# Fitting a nanobody to a cyanobacterial DUF4258 protein

A lysine stood at the start of a helix in the target, a DUF4258 domain-containing protein from Cyanophyceae, offering both a positive charge and a long hydrocarbon stem. Around it lay helical surface, short strands and the N-terminus.

Target sequence: MTQHLSDYQNRSIRLSKERLAHILEHPEMVELASQIAKVLQEPQVVRQSSSDRRVQLYYCYYEQSMVGAKWLCVVVKHLPDDALIITAYLTDKIKQGVDLWQNQ

Starting nanobody: QVQLQESGGGLVQPGGSLRLSCIASGRIDDDYYVGWFRQVPGKERTFVSGILLSNDKTYYVNSVKGRFTISRDRAKNTVYLQMNSLKPEDTAVYYCAALDLDTVDLYWGQGTQVTVSS

The predicted pose of the binder on its target:
Amino acid sequence: MTQHLSDYQNRSIRLSKERLAHILEHPEMVELASQIAKVLQEPQVVRQSSSDRRVQLYYCYYEQSMVGAKWLCVVVKHLPDDALIITAYLTDKIKQGVDLWQNQ
Amino acid sequence: QVQLQESGGGLVQPGGSLRLSCIASGRIDDDYYVGWFRQVPGKERTFVSGILLSNDKTYYVNSVKGRFTISRDRAKNTVYLQMNSLKPEDTAVYYCAALDLDTVDLYWGQGTQVTVSS
Repeated sequence: MTQHLSDYQNRSIRLSKERLAHILEHPEMVELASQIAKVLQEPQVVRQSSSDRRVQLYYCYYEQSMVGAKWLCVVVKHLPDDALIITAYLTDKIKQGVDLWQNQ
Repeated sequence: QVQLQESGGGLVQPGGSLRLSCIASGRIDDDYYVGWFRQVPGKERTFVSGILLSNDKTYYVNSVKGRFTISRDRAKNTVYLQMNSLKPEDTAVYYCAALDLDTVDLYWGQGTQVTVSS
């Protein structure tokens, strides 16, 4: 029922089938679901959420999505011995927060 | 590898009913999410309904709740969309999509036209 994906620091990140099904209720995400793994492995920006320090936001920019040029954001909650994807979505801008990673 | 074939579209009067079928050529088992989407020419594709095959949990866009029912027949490897009380705004090409939740491979059907017109 649960996938384990690797991020850019080789941390194991869980994605449940229920979370993936929820993400897929947004039609623009259906064609980008396969990119969630790539966003985790090769993010362009990673930011710590200002509202929850355990939450990190992984971003990659996609010039040609179903809804035009957008950032794909994968929201990950990191716990002491676990990490899980909360959601993923397309957005026009990166949320404010502390930069943890930036790839040129 | 999964290939999807939609059928059951057609022309129907307002208030009428249609049942769409999405038949898979490869086995779709409990590790799949199957959804129905629709597209009006010149507009973006939009979500209609989905079903998580592991537990048969169903999802609907608000505009079709109470009118549309998604279901599946495991033996026939088929997902259905029963569309009742059809309205002109339901006119679209309807697509079936299947996502393998283990591999994240996405498969689309070719689409079937639904036209609701007096």

All structures and statements about binding here came from computation, not from experiment. Residues are numbered sequentially along each chain, not by an antibody scheme. Each candidate made one or more swaps in the parent, the best binder up to that point. The first parent, the starting nanobody, could not be placed confidently on the target.

## 1. L101Y

L101Y, in the binder's CDR3, ranked worse than the parent. Tyrosine added an aromatic ring and a hydroxyl, but neither design had a reliable pose, so no contacts could explain the drop.

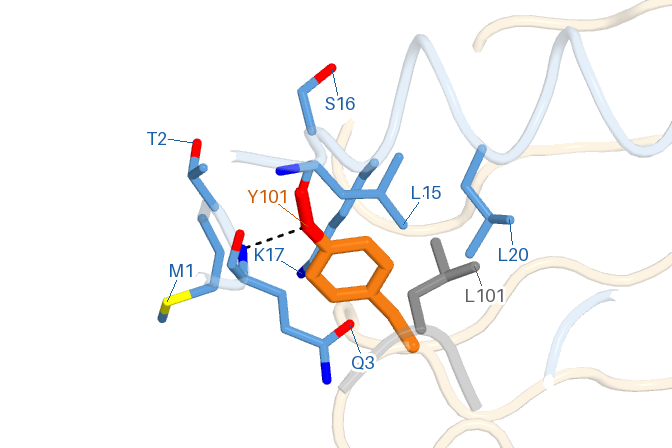
L101Y near target Q3, L15 and K17, with the old side chain gray, the new one orange and target residues blue, as in all the close-ups. The close-ups each come from a single predicted structure, whose polar contacts are dashed; the description keeps to bonds found in a majority of the models.

## 2. S54D/V104L

S54D in CDR2 and V104L in CDR3 were together expected to hurt. One added a negative charge and the other a larger hydrophobic group. The binder's position remained uncertain, leaving the result unexplained.

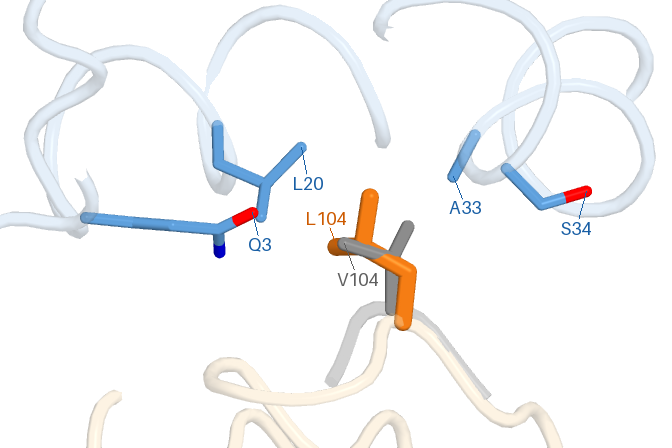
V104L near target L20, A33 and S34.

## 3. L101Y/D102Y/V104L

With L101Y/D102Y/V104L, all in CDR3, the design ranked far better and became the parent. A confident pose emerged. Binder Y101 lay against target Q3, L15, S16 and K17, hydrogen bonding to Q3 through its own backbone and also to the backbones of Q3 and L15. Binder Y102 touched target Q3 and bonded to the M1 backbone, while binder L104 settled against target L20, A33 and S34.

Two of these swaps had already appeared in lower-ranked candidates. Either D102Y or the combination may have made the difference.

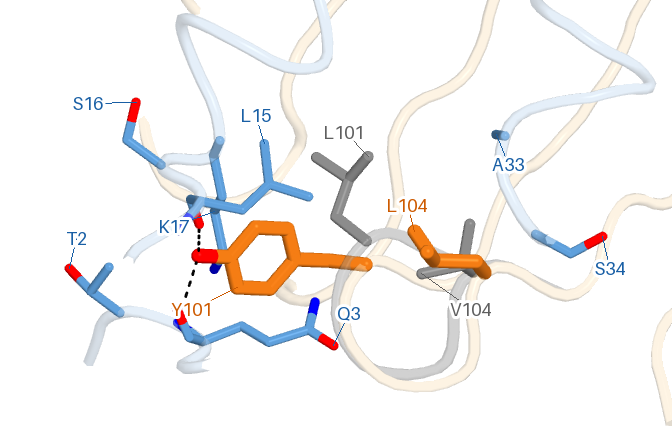
L101Y and V104L with target Q3, L15, K17, A33 and S34.

## 4. Y33H

Y33H, in CDR1, made the modelled interaction much weaker. The tyrosine had covered target A21 and L24. Histidine shifted to L20 and L24, and binder L99 lost its contact with target L20. A smaller, more polar ring probably suited this hydrophobic helix face poorly.

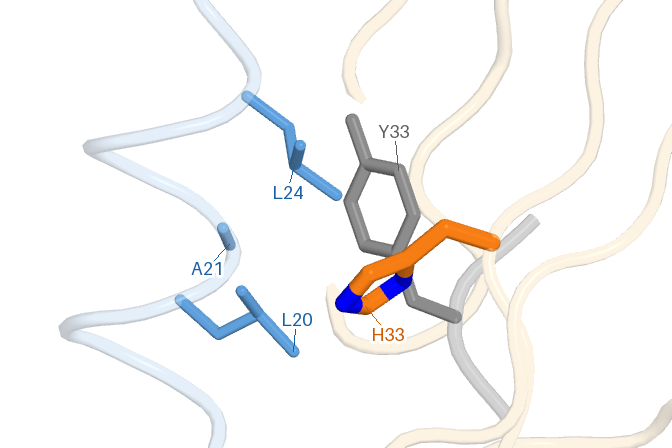
Y33H against target L20, A21 and L24.

## 5. D31E

D31E, also in CDR1, left the ranking about the same and was not kept. The binder's aspartate had formed a salt bridge with target K17, whereas the longer glutamate only grazed it. That particular bridge apparently contributed little.

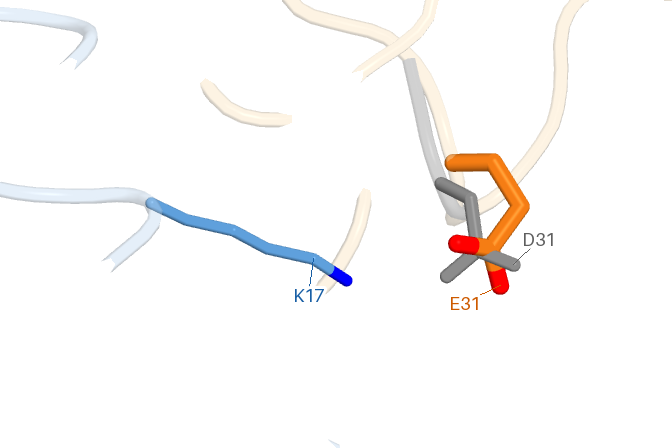
D31E beside target K17.

## 6. Y59N/Y102V

Y59N in CDR2, paired with Y102V in CDR3, ranked far worse. Binder N59 traded the ring's packing on target A21 and H22 for a hydrogen bond to E25. Binder V102 lost the bond to target M1 and scarcely reached Q3. Lost aromatic surface was a plausible cause, though the two swaps could not be separated.

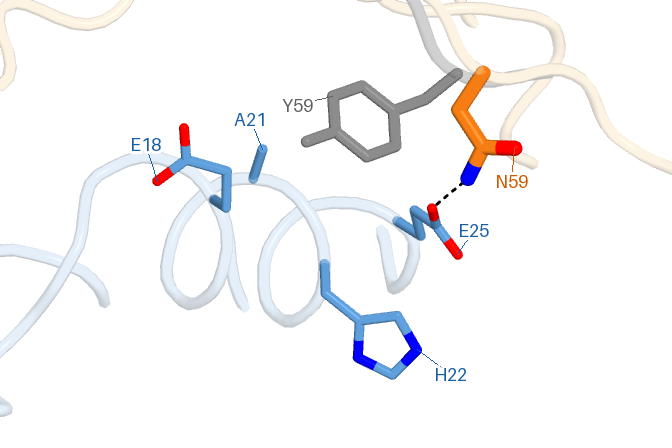
Y59N with target A21, H22 and E25.

## 7. L52M/N55Y

The modelled interaction got weaker with L52M/N55Y in CDR2. Binder L52 had spanned target K17, E18 and A21, but methionine retained only K17. The new Y55 merely skimmed those same target residues, so its bulk seemed to offer little in return.

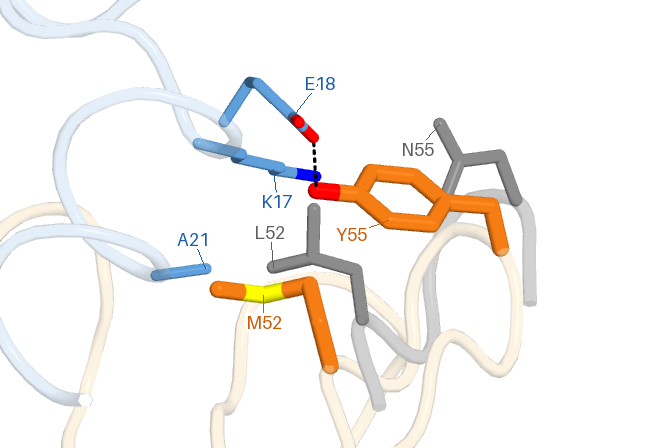
L52M and N55Y near target K17, E18 and A21.

## 8. Y33Q/L99Y

Y33Q/L99Y, spanning CDR1 and CDR3, was expected to hurt. Binder Q33 touched target L20 and A21 and bonded to the A21 backbone, but left L24. Binder Y99 kept the leucine's contacts with target L20 and L24 and added A33, which binder L104 lost. The larger ring may simply have displaced a neighbour from useful surface.

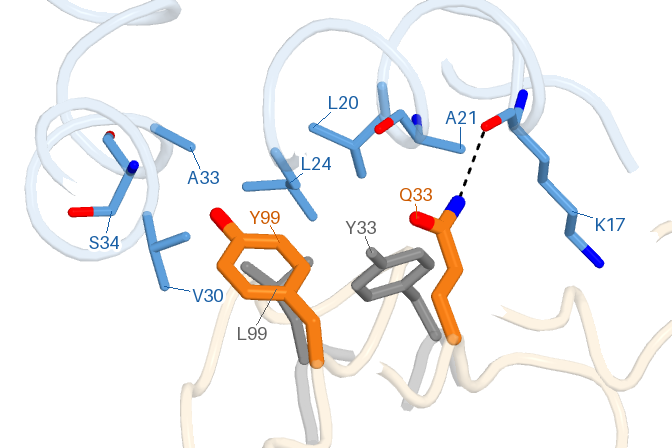
L99Y and Y33Q with target L20, A21, L24 and A33.

## 9. Y59N/Y101S

Y59N/Y101S ranked far worse. The model no longer placed the binder confidently. Serine kept a hydroxyl at binder position 101, but lacked the ring that had stretched across target Q3 and L15 through K17. That loss was a likely contributor, although the ring at binder position 59 went with it.

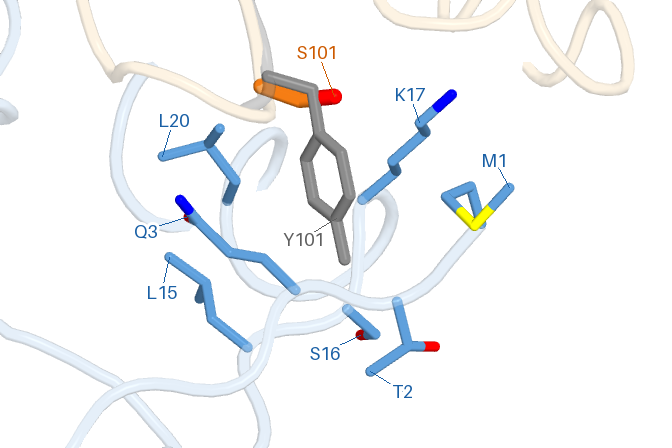
Y101S near target Q3, L15, S16 and K17.

## 10. L99Q

On its own, L99Q in CDR3 was expected to hurt considerably. The binder's leucine had nestled against target L20 and L24, and glutamine held only L24. Setting a polar amide beside these leucines, with no new hydrogen bond to the target, probably carried a cost.

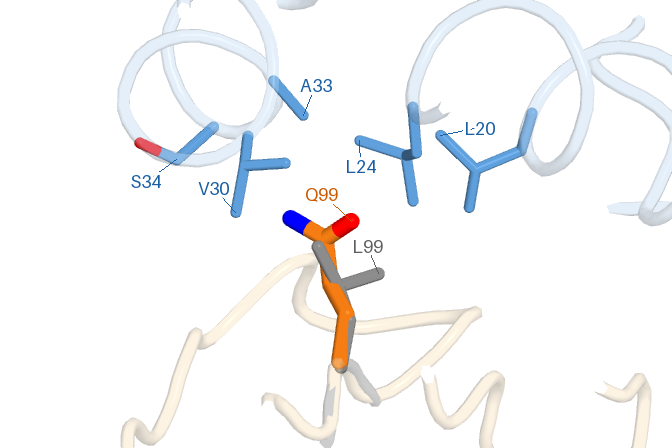
L99Q beside target L20 and L24.

## 11. L52Y/S54D

L52Y/S54D in CDR2 made the modelled interaction stronger, and this candidate became the parent. Binder Y52 gave up the leucine's contacts with target E18 and A21, but stayed against K17 and hydrogen bonded to its backbone. Binder D54 formed a salt bridge with K17 where serine had only touched it, while binder D31 lost its own bridge. Binder Y101 also bonded to the K17 backbone.

Engaging the lysine's charge, stem and backbone together plausibly explained the gain, but neither swap was tested alone.

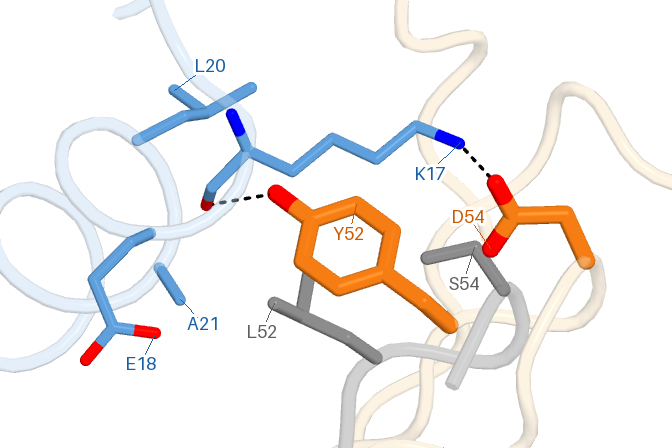
L52Y and S54D around target K17, E18 and A21.

## 12. Y33M/K57Y/Y102T

Y33M/K57Y/Y102T, one swap in each CDR, ranked worse. Binder M33 lost target A21 and hardly met L24. Binder T102 kept the backbone bond to target Q3, but lost the packing there and the bond to M1. New contacts, from binder Y57 to target K17 and from the framework to target P27 and M66, apparently failed to compensate.

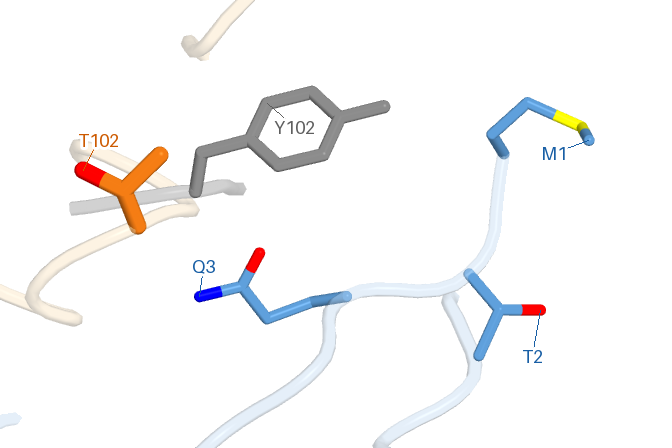
Y102T with target M1, T2 and Q3.

## 13. Y33M/Y59N/L104W

Y33M/Y59N/L104W weakened the modelled interaction. Binder M33 moved from target L24 toward L20. Binder N59 bonded to target E25, giving up the tyrosine's hydrogen bond to E18 and its packing on E18 and A21. Binder W104 met the same target residues as leucine had, namely L15, L20, A33 and S34. No single swap could be blamed.

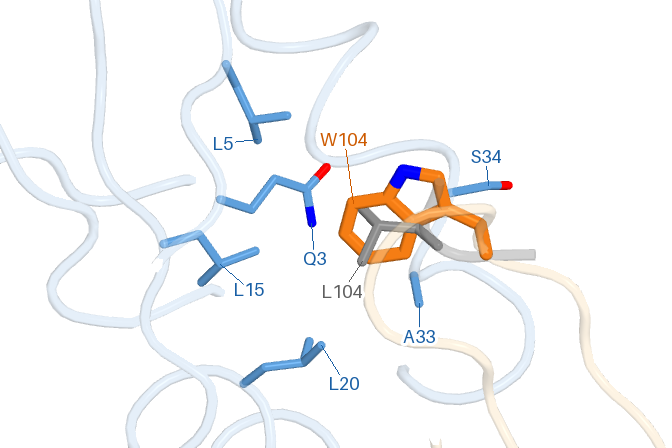
L104W among target L15, L20, A33 and S34.

## 14. Y101R/L104F

Y101R/L104F in CDR3 was expected to hurt badly. No dependable pose remained. A flexible, positive arginine replaced the ring beside target K17, itself positive, and phenylalanine put more bulk where leucine had fitted. Since the larger W104 had preserved a pose, losing binder Y101 seemed the likelier cause.

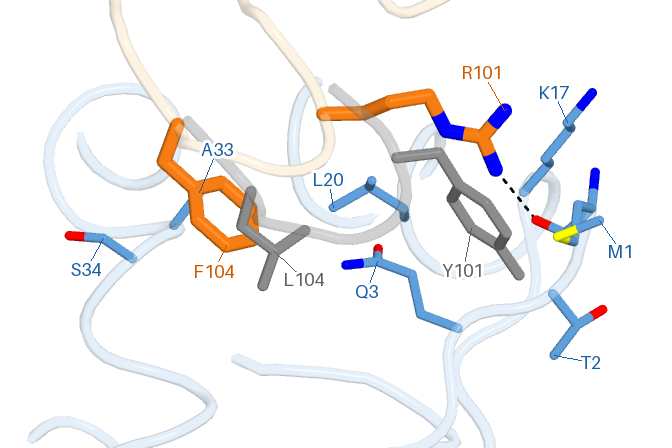
Y101R and L104F near target Q3, K17, L20 and A33.

## 15. L99N

L99N ranked worse. Asparagine still touched target L24 and added a hydrogen bond to the V30 backbone. Elsewhere, binder K57 gained a salt bridge with target E18, but binder Y101 and Y102 lost bonds to target K17, M1 and Q3. As with glutamine, a polar side chain seemed a poor substitute for leucine here, even with a bonding partner.

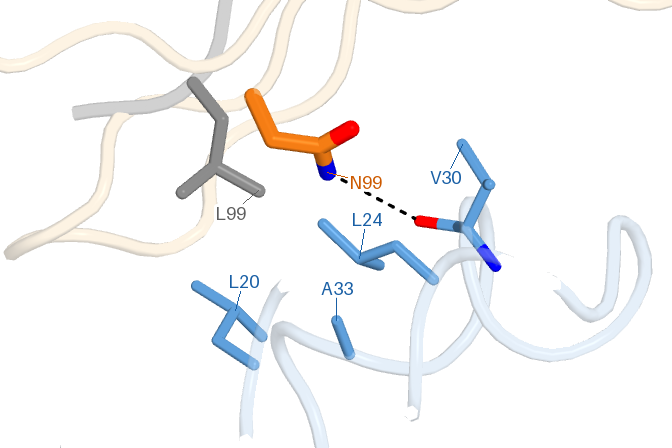
L99N with target L24 and V30.

## 16. Y33F/Y59F/T103I

The modelled interaction became weaker with Y33F/Y59F/T103I. Both phenylalanines preserved the tyrosines' packing, but binder F59 had no hydroxyl to bond with target E18, and binder L99 slipped off target L24. Binder position 103, in CDR3, made no lasting contact before or after. The missing hydroxyls may have mattered, though the swaps were not separated.

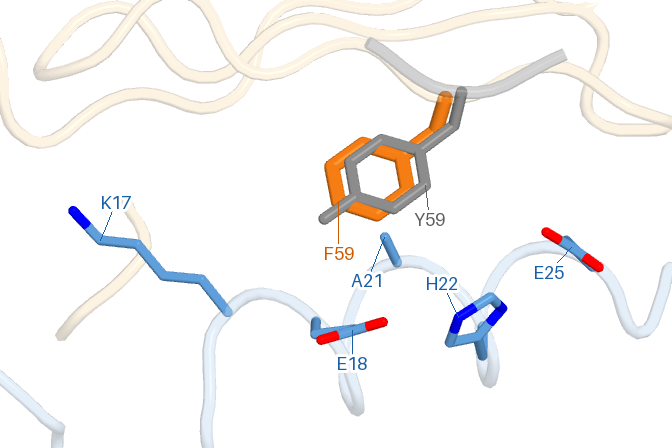
Y59F against target E18 and A21.

## 17. L106S

L106S, in CDR3, ranked far better and became the parent. Leucine had simply rested on target V30. Serine kept that contact and added a hydrogen bond to the V30 backbone. Binder R45 gained contact with target P27, and binder Y52 with target A21, although binder Y101 and Y102 lost bonds to target K17, M1 and Q3.

A small polar side chain may have let this edge sit more snugly. The same bonds had vanished with L99N, so their loss alone did not decide either outcome.

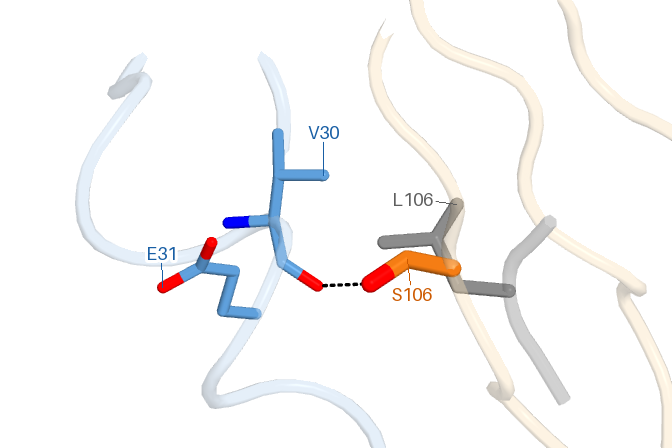
L106S beside target V30 and E31.

## 18. Y101L

Y101L, restoring the starting residue, was expected to hurt. Leucine only brushed target Q3 and L20, losing the tyrosine's hydrogen bonds to Q3 and L15 and its packing on S16 and K17. Binder Y102 and L104 also lost contacts, while binder W108 gained some at target P27 and E31. This lone swap suggested that the tyrosine helped seat its CDR3 neighbours.

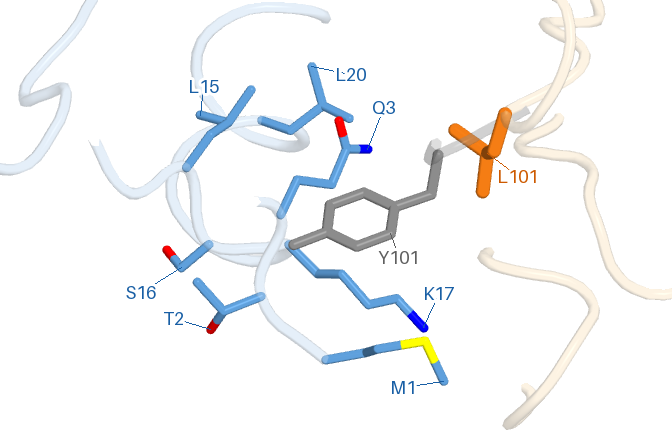
Y101L with target Q3, L15, K17 and L20.

## 19. D105T

D105T in CDR3 left the modelled interaction essentially unchanged, and the parent stayed. The binder's aspartate had only skirted target S34, and threonine made no steady contact, consistent with a position outside the core interface.

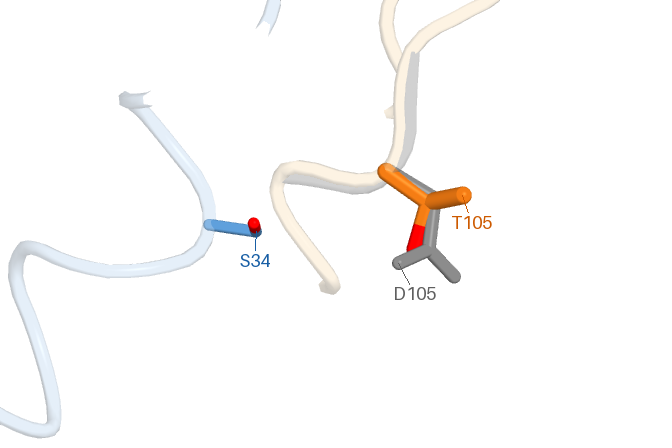
D105T near target S34.

## The final design and the target's preferences

Candidate 17 was the best overall. It carried L52Y/S54D/L101Y/D102Y/V104L/L106S, ranked far better than the start and had a confident predicted interface.

Final nanobody: QVQLQESGGGLVQPGGSLRLSCIASGRIDDDYYVGWFRQVPGKERTFVSGIYLDNDKTYYVNSVKGRFTISRDRAKNTVYLQMNSLKPEDTAVYYCAALDYYTLDSYWGQGTQVTVSS

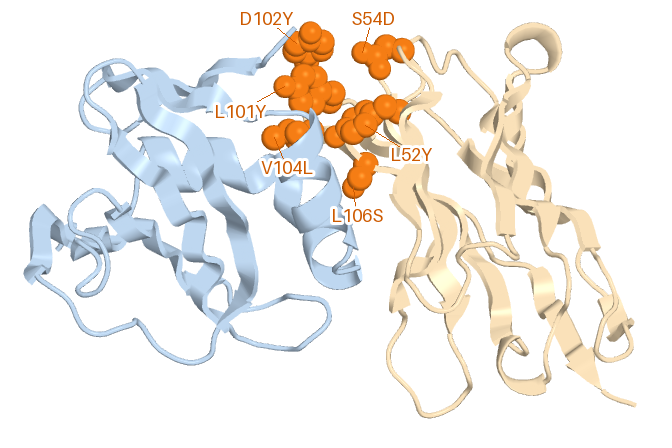
The whole final complex, with the target pale blue, the binder pale orange and side chains that differ from the start as orange spheres.

The predictions favored a tyrosine at binder position 101, lying across target Q3, S16, K17 and L20 and bonding to the Q3 and L15 backbones, with binder Y102 alongside on Q3. Around target K17, they favored binder Y52 for packing and a backbone bond, paired with D54 for the charge. Binder Y59 supplied a ring for target A21 and a hydroxyl for E18.

The hydrophobic helix face was best served by binder Y33 on target A21 and L24, binder L99 on L24, and binder L104 among target L15, L20, A33 and S34. At target V30, the predictions preferred a small hydrogen-bonding serine at binder position 106. Framework residues F37, R45, F47 and W108 completed the interface across target E25, P27, V30 and E31, though none was varied.

The predictions argued against replacing binder Y101, putting histidine at binder position 33, or putting an amide at 99. Larger rings at 99 and 104 and replacements at 59 and 102 appeared only in combinations, all of which ranked worse. Binder positions 31 and 105 tolerated the swaps tried. An added hydrogen bond was no guarantee of a better ranking, and seemed most useful when the surrounding packing survived.